Side-chain chemistry at a nanobody interface with a SPOR domain protein

A surface that mixes hydrophobic side chains, exposed strand backbone and opposite charges poses a chemical problem: a binder has to cover the greasy parts without leaving buried polar groups unpaired. The target here, a SPOR domain-containing protein from Flavobacteriales, presented such a surface across helices, strands and loops.

Target sequence: MRVKFLISLILIFFGHSVANAQDENVIYNDTLTQKLFQIKKDYSKRIFESTYYTIQIYFGDLKSADSILIDFQENYEGIKSELIFETPNYKVRIGEYKDINIASQKLEGIRRTYPGSFIIKLSEL

Starting nanobody sequence: QVQLVESGGGSVQAGGSLRLSCAASGSVRSINDVGWYRQAPGKQRELVAAISGDGNTYYADFVKGRFTISRDNAKNTVYLQMNSLKPEDTAVYYCKAFVLLGDPGWLMEDYWGQGTQVTVSS

Here is the predicted structure of the unmutated complex.
């Protein structure tokens, strides 16, 4: 068996020798390690596919949130917007971006009208 | 590099009181919404109380009137005062917080604490 590439998994507090290039000798009983690596890969893919960025332009009472939502929709056609209740606040969120750099670019424009806005990283699971 | 550190759990007799704390440390610009959750063995995790960034509160019906949530923004800390404790309140208590990061300063992420055990004996 051979020890390979598994150094990144070792950073999770269970060290295997990183210098395992004494080649001729490495017995690779790493069915468990292969399974753990595949599980991590699948998990990372699921996290990426379900993760997105949005811009929150308001949080607070319902009346203000509704007014801000309407104002946004009148001035920013083509950008997804929604009113959400997350206890205890009503929130207005706009846009859905996979790339934080795109979200950051949009945020700069949004903050001219809604200066308290920020990006939220969310998961749709 | 944000951590939520819970403290104040322990054992108490029925009718007693405990005060839980959830402190955020690291690259923190501010704490936004915070919720306290609990999970008893074999049960699903359930929301107990929540407080918004601007101080609005929520309490689950099963703890209303006995628990009080509050915040100290200068310390980036949220408290759960638990009075008139019952054996049914025995659980691991978790805080969840939305934290606005110190850098880049515009990114909010959610974090969970590690949990603190509360045990109420009759």
């Amino acid at each position: 068996m051979r020890v390979k590439f598994l150094i990144s998994l070792i950073l999770i507090f269970f060290g295997h020798s990183v210098a395992n290039a004494q080649d001729e000798n490495v017995i690779y009983n790493d069915t468990l390690t292969q399974k753990l690596f595949q599980i991590k890969k699948d998990y990372s893919k699921r996290i990426f596919e379900s993760t997105y960025y949005t811009i929150q332009i308001y949080f607070g009472d319902l009346k203000s949130a509704d007014s801000i939502l309407i104002d946004f929709q009148e001035n920013y056609e083509g950008i997804k917007s929604e009113l959400i209740f997350e206890t205890p606040n009503y929130k207005v969120r706009i846009g859905e971006y996979k790339d934080i750099n795109i979200a950051s670019q949009k945020l700069e424009g949004i903050r001219r009208t809604y200066p308290g806005s920020f990006i939220i990283k969310l998961s749709e699971l | 590099q944000v951590q939520l550190v819970e403290s104040g759990g322990g054992s108490v007799q029925a009718g007693g009181s405990l005060r839980l704390s959830c402190a955020a440390s690291g690259s923190v610009r501010s704490i936004n919404d915070v919720g306290w959750y609990r999970q008893a063995p074999g049960k699903q995790r359930e929301l107990v109380a929540a407080i918004s960034g601007d101080g609005n509160t929520y309490y689950a019906d099963f703890v209303k009137g006995r628990f009080t949530i509050s915040r100290d923004n200068a310390k980036n800390t949220v408290y759960l005062q638990m009075n008139s404790l019952k054996p049914e309140d025995t659980a691991v208590y978790y805080c969840k917080a939305f934290v606005l990061l110190g850098d880049p300063g515009w990114l909010m992420e959610d974090y969970w604490g590690q949990g603190t055990q509360v045990t109420v004996s009759s």

Residues are numbered sequentially along each chain, not by an antibody scheme. All structures were computed, and each change in binding was a model's judgement of the predicted interface, not a measurement. Each round altered the baseline, meaning the best design up to that point.

Round 1 combined S52V and N56I in CDR2, where both original residues rested against the target's loop residue P88. The predicted effect was negative. The variant could not be placed reliably, so its contacts were unknown. Two branched side chains may have crowded the proline, although neither swap could be blamed individually.

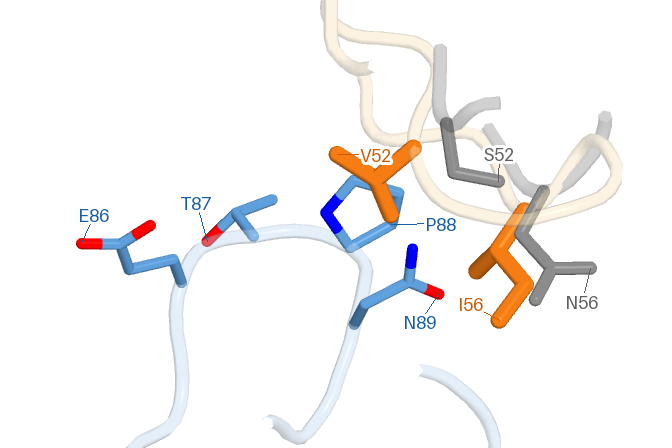
S52V and N56I, overlaid on the earlier pose near target E86, T87, P88 and N89, with old side chains gray, new ones orange and target residues blue. Dashes in these pictures mark polar contacts in a single prediction; only those that persist from model to model count as bonds in the text.

Round 2 paired N32E in CDR1 with N56L. The binder's N32 had only grazed target F59, while N56 lay against P88. This pair was predicted to be damaging, and no dependable complex emerged. A charge near an aromatic face or a bulkier group beside the proline could each have been responsible.

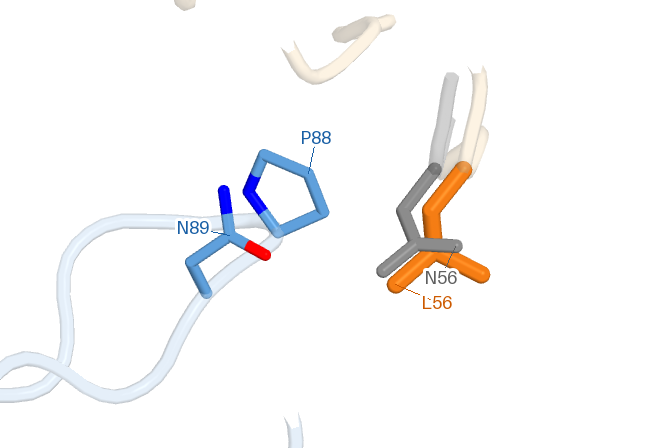
N56L beside target P88 and N89.

In round 3, D33W in CDR1 accompanied W106R in CDR3. The binder's D33 had formed a salt bridge with target K91, close to the like charge of E86. Its W106 had leaned on the target's helical L107 and shared a backbone hydrogen bond with I119. Together the swaps had a negative predicted effect, leaving the binding mode uncertain. Removing both an ion pair and a large hydrophobic ring offered two plausible, inseparable causes.

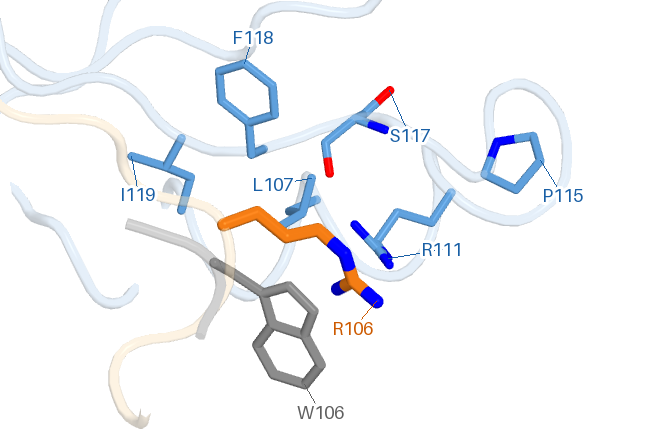
W106R, superimposed on the earlier pose near target L107, R111, F118 and I119.

Round 4 made the single swap L107I in the binder's CDR3, where the leucine nestled against target Y53, I100 and I119. The change was predicted to be damaging, with no trustworthy pose to inspect. Isoleucine matches leucine in size but branches nearer the backbone, which suggested that shape mattered here as well as hydrophobicity.

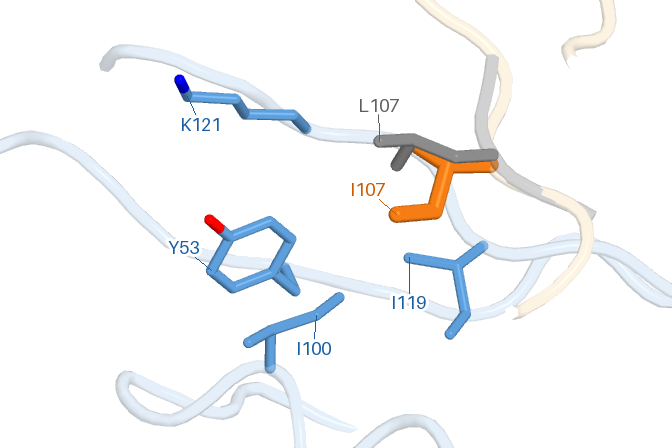
Binder L107I among target Y53, I100, I119 and K121.

Round 5 introduced L107F at the same binder position, facing the same tyrosine and two isoleucines. Its predicted effect was negative, and the model settled on no clear arrangement. A rigid, larger ring may have fitted poorly where leucine had been accommodated.

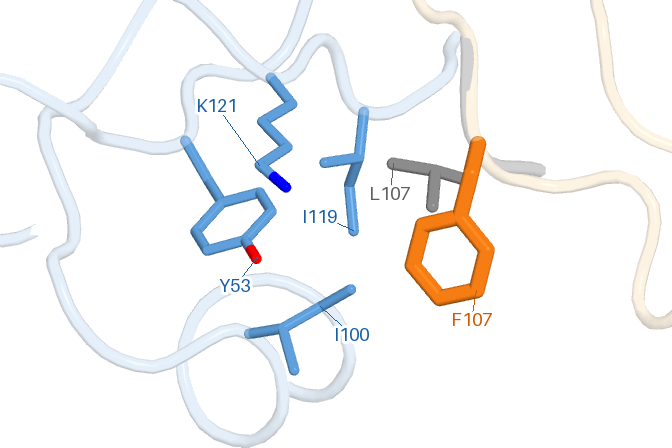
Binder L107F, laid onto the earlier pose near target Y53, I100, I119 and K121.

Round 6 brought together D33H and W106L, replacing the binder's partner for target K91 and the tryptophan that met target L107 and I119. The combination was predicted to be damaging and gave no reliable geometry. Histidine lacks the negative charge and leucine offers less surface than tryptophan, so either loss might have accounted for the result.

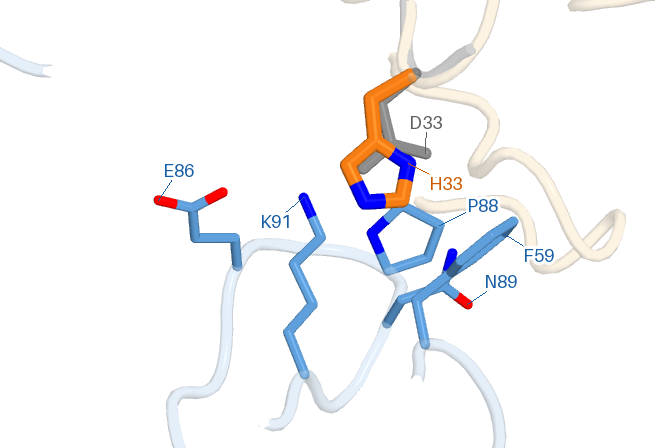
D33H, overlaid on the earlier pose near target F59, E86, P88, N89 and K91.

Round 7 tested N56V alone, exchanging the CDR2 amide next to target P88 for a small hydrophobic group. On this baseline the predicted effect was negative. The pose became uncertain, and the contacts offered no explanation, since valine can ordinarily pack well against proline.

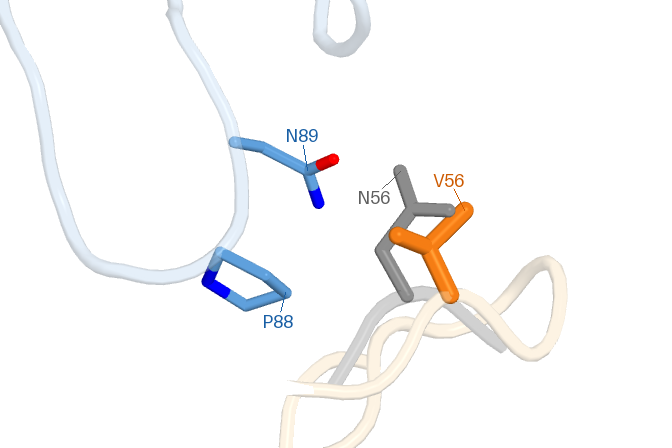
N56V next to target P88 and N89.

In round 8, N32R placed a long cation where the binder's asparagine had brushed target F59. The swap was predicted to be damaging, and no convincing complex remained. Arginine can stack on aromatic rings, but this position may have been unsuited to a long, charged side chain.

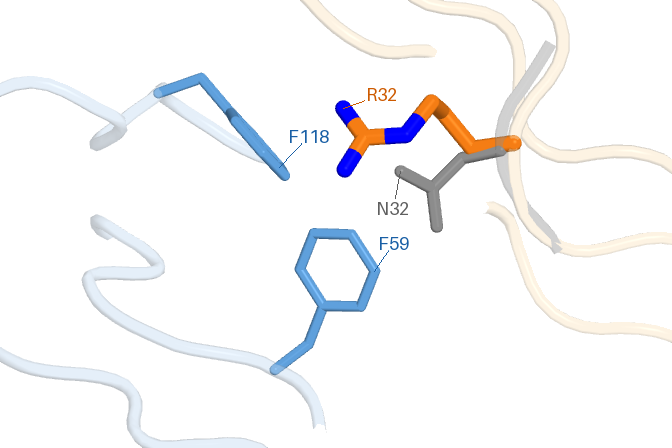
N32R, superimposed on the earlier pose near target F59 and F118.

Round 9 coupled I51L in CDR2 with the binder swap L107Y. I51 had scarcely reached target P88, whereas the leucine contacted Y53, I100 and I119. A negative effect was predicted, without a dependable pose. Tyrosine may have shared phenylalanine's apparent difficulty in fitting, although a contribution from I51L could not be excluded.

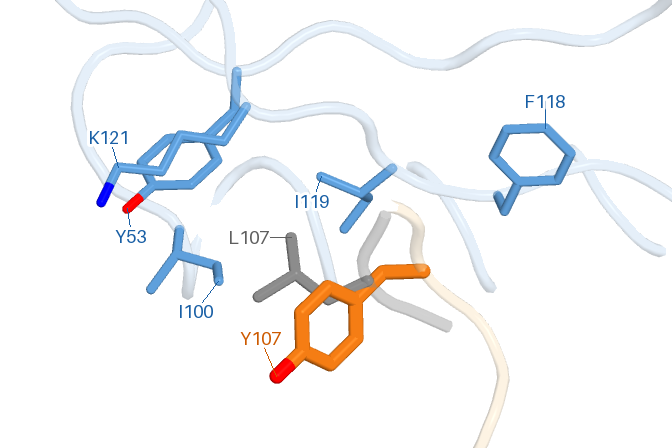
Binder L107Y, laid onto the earlier pose near target Y53, I100, F118, I119 and K121.

Round 10 joined G53S in CDR2 to L107G in CDR3. The binder's G53 had no persistent target contact, while its L107 occupied the hydrophobic patch around target I100. These swaps were predicted to be damaging, and the placement was unresolved. Glycine would have left that patch uncovered and loosened CDR3, though the serine might also have disturbed CDR2.

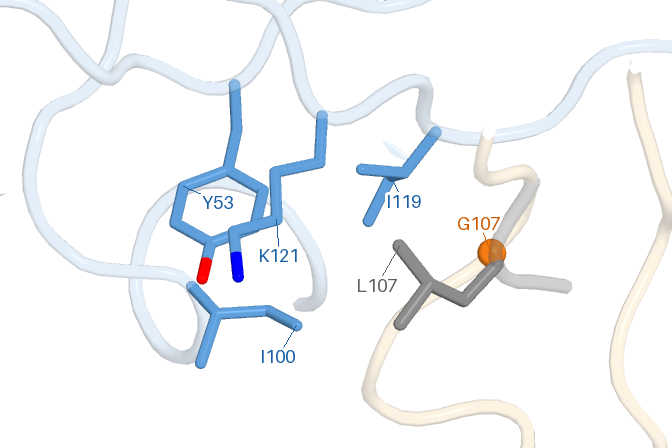
Binder L107G near target Y53, I100, I119 and K121.

Round 11 introduced L100D in CDR3, at a binder leucine that made no consistent contact with the target. The predicted effect was negative, again with an uncertain pose. No lost contact explained this, but the aspartate may have altered how the loop folded.

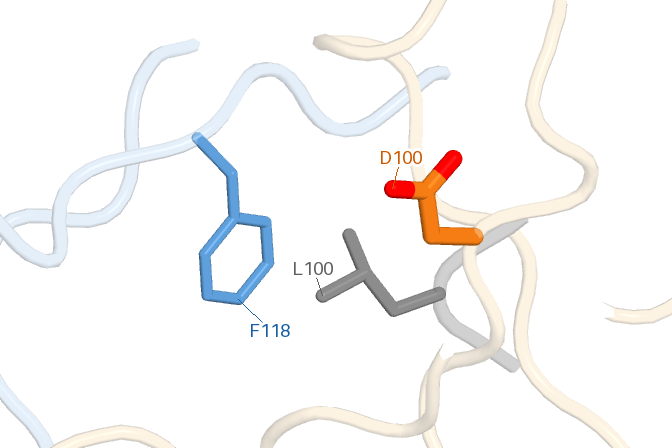
Binder L100D near target F118.

Round 12 combined D33S with S52D, removing the binder carboxylate paired with target K91 and installing one where serine had touched P88. The exchange was predicted to be damaging and yielded no credible arrangement. Net charge was unchanged, which hinted that the position of the acid mattered, although the two swaps were not separated.

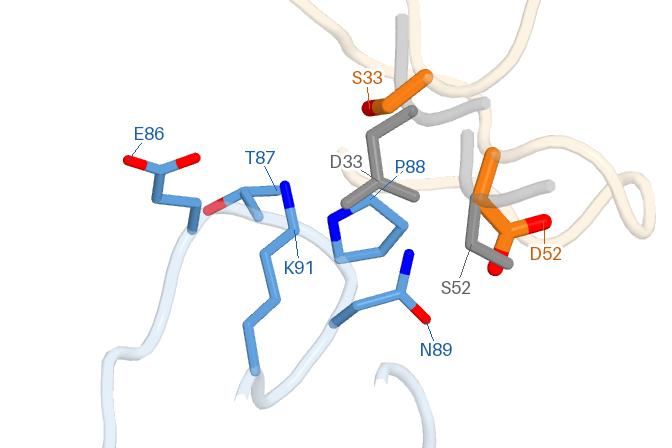
D33S and S52D near target E86, T87, P88, N89 and K91.

Round 13 made D33Y alone, at the binder aspartate lying near target E86 and bridging to K91. Its predicted effect was negative, and the complex could not be modelled with confidence. Every variant lacking D33 had fared poorly, suggesting that the salt bridge, or the small size of aspartate, outweighed any repulsion from E86.

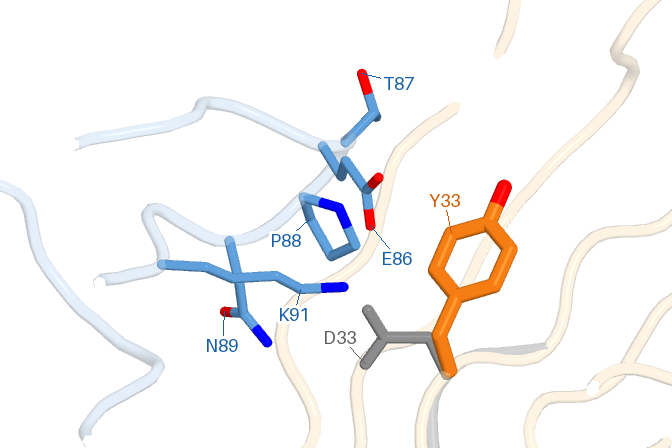
D33Y, overlaid on the earlier pose near target E86, T87, P88, N89 and K91.

Round 14 introduced D54N in CDR2, where the aspartate had only skimmed target F59 and N89. This swap was predicted to be advantageous and became the baseline, the first edit carried forward. The binder's N54 packed against F59 and hydrogen-bonded to its backbone, while N32 also closed onto F59. The amide kept the shape of aspartate while shedding its charge and adding a hydrogen-bond donor, which probably made it easier to bury beside a ring.

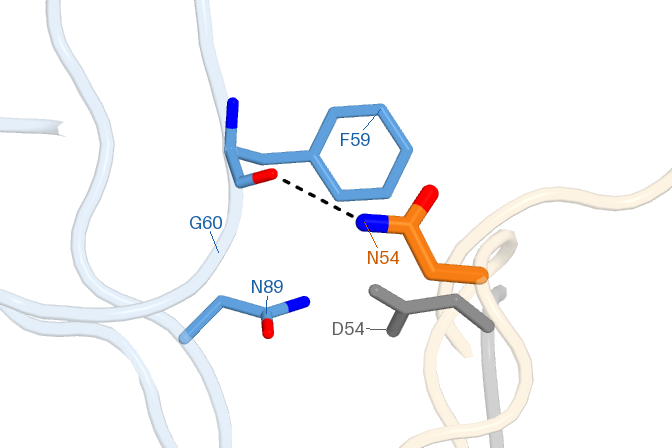
D54N beside target F59, G60 and N89.

Round 15 added S52G and N56V to the baseline containing N54, in which S52 and N56 made only glancing contact with target P88 and N89. The predicted effect was strongly positive, and both swaps were retained. G52 and V56 themselves still made little contact, but elsewhere the binder's D33 now packed against P88, A50 met T87, and N54 hydrogen-bonded to N89. Trimming position 52 may have let the target loop settle closer. Because N56V had been unfavorable alone in round 7, its effect may have depended on G52 or N54, and neither new swap could be credited separately.

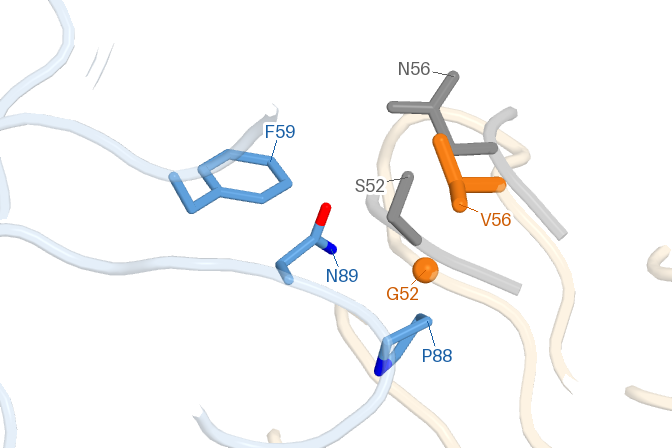
S52G and N56V near target F59, P88 and N89.

The best design overall thus carried S52G, D54N and N56V, all in CDR2. It had a confidently modelled interface and was predicted to bind far better than the start.

Final nanobody sequence: QVQLVESGGGSVQAGGSLRLSCAASGSVRSINDVGWYRQAPGKQRELVAAIGGNGVTYYADFVKGRFTISRDNAKNTVYLQMNSLKPEDTAVYYCKAFVLLGDPGWLMEDYWGQGTQVTVSS

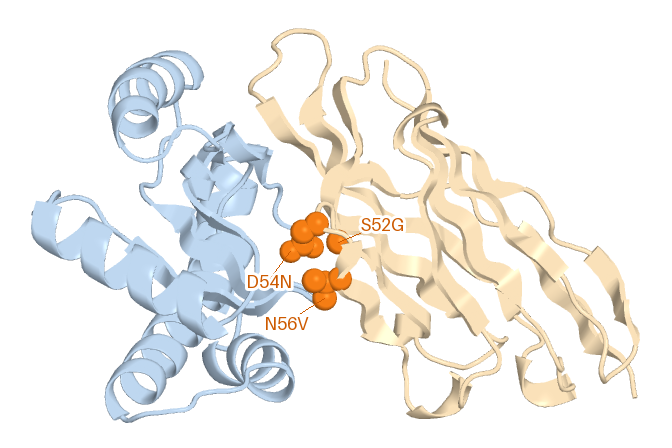
The whole final complex, with the target pale blue, the binder pale orange and side chains differing from the start as orange spheres.

For this target, the predictions favored a hydrophobic CDR3 that also paired with strand backbone. The binder's W106 covered target I100, S104, L107 and I119, and its L107 met Y53, I100 and I119. M108 lay against F118 and I120, and E109 against K121. Backbone hydrogen bonds linked W106 to target I119, and M108 to I119 and K121.

Around the target's loop, the predictions favored a small acid at binder position 33, pairing with K91 and hydrogen-bonding to N89, and neutral amides at 32 and 54 against F59. Glycine at 52 with valine at 56 was favored in the presence of N54, while the binder's L47, A50 and Y58 packed around target T87. The changes to avoid, on these predictions, were replacing binder D33 or L107, putting a charge at 32, 54 or 100 and, less certainly because they were only tested in pairs, enlarging residue 52 or giving up W106.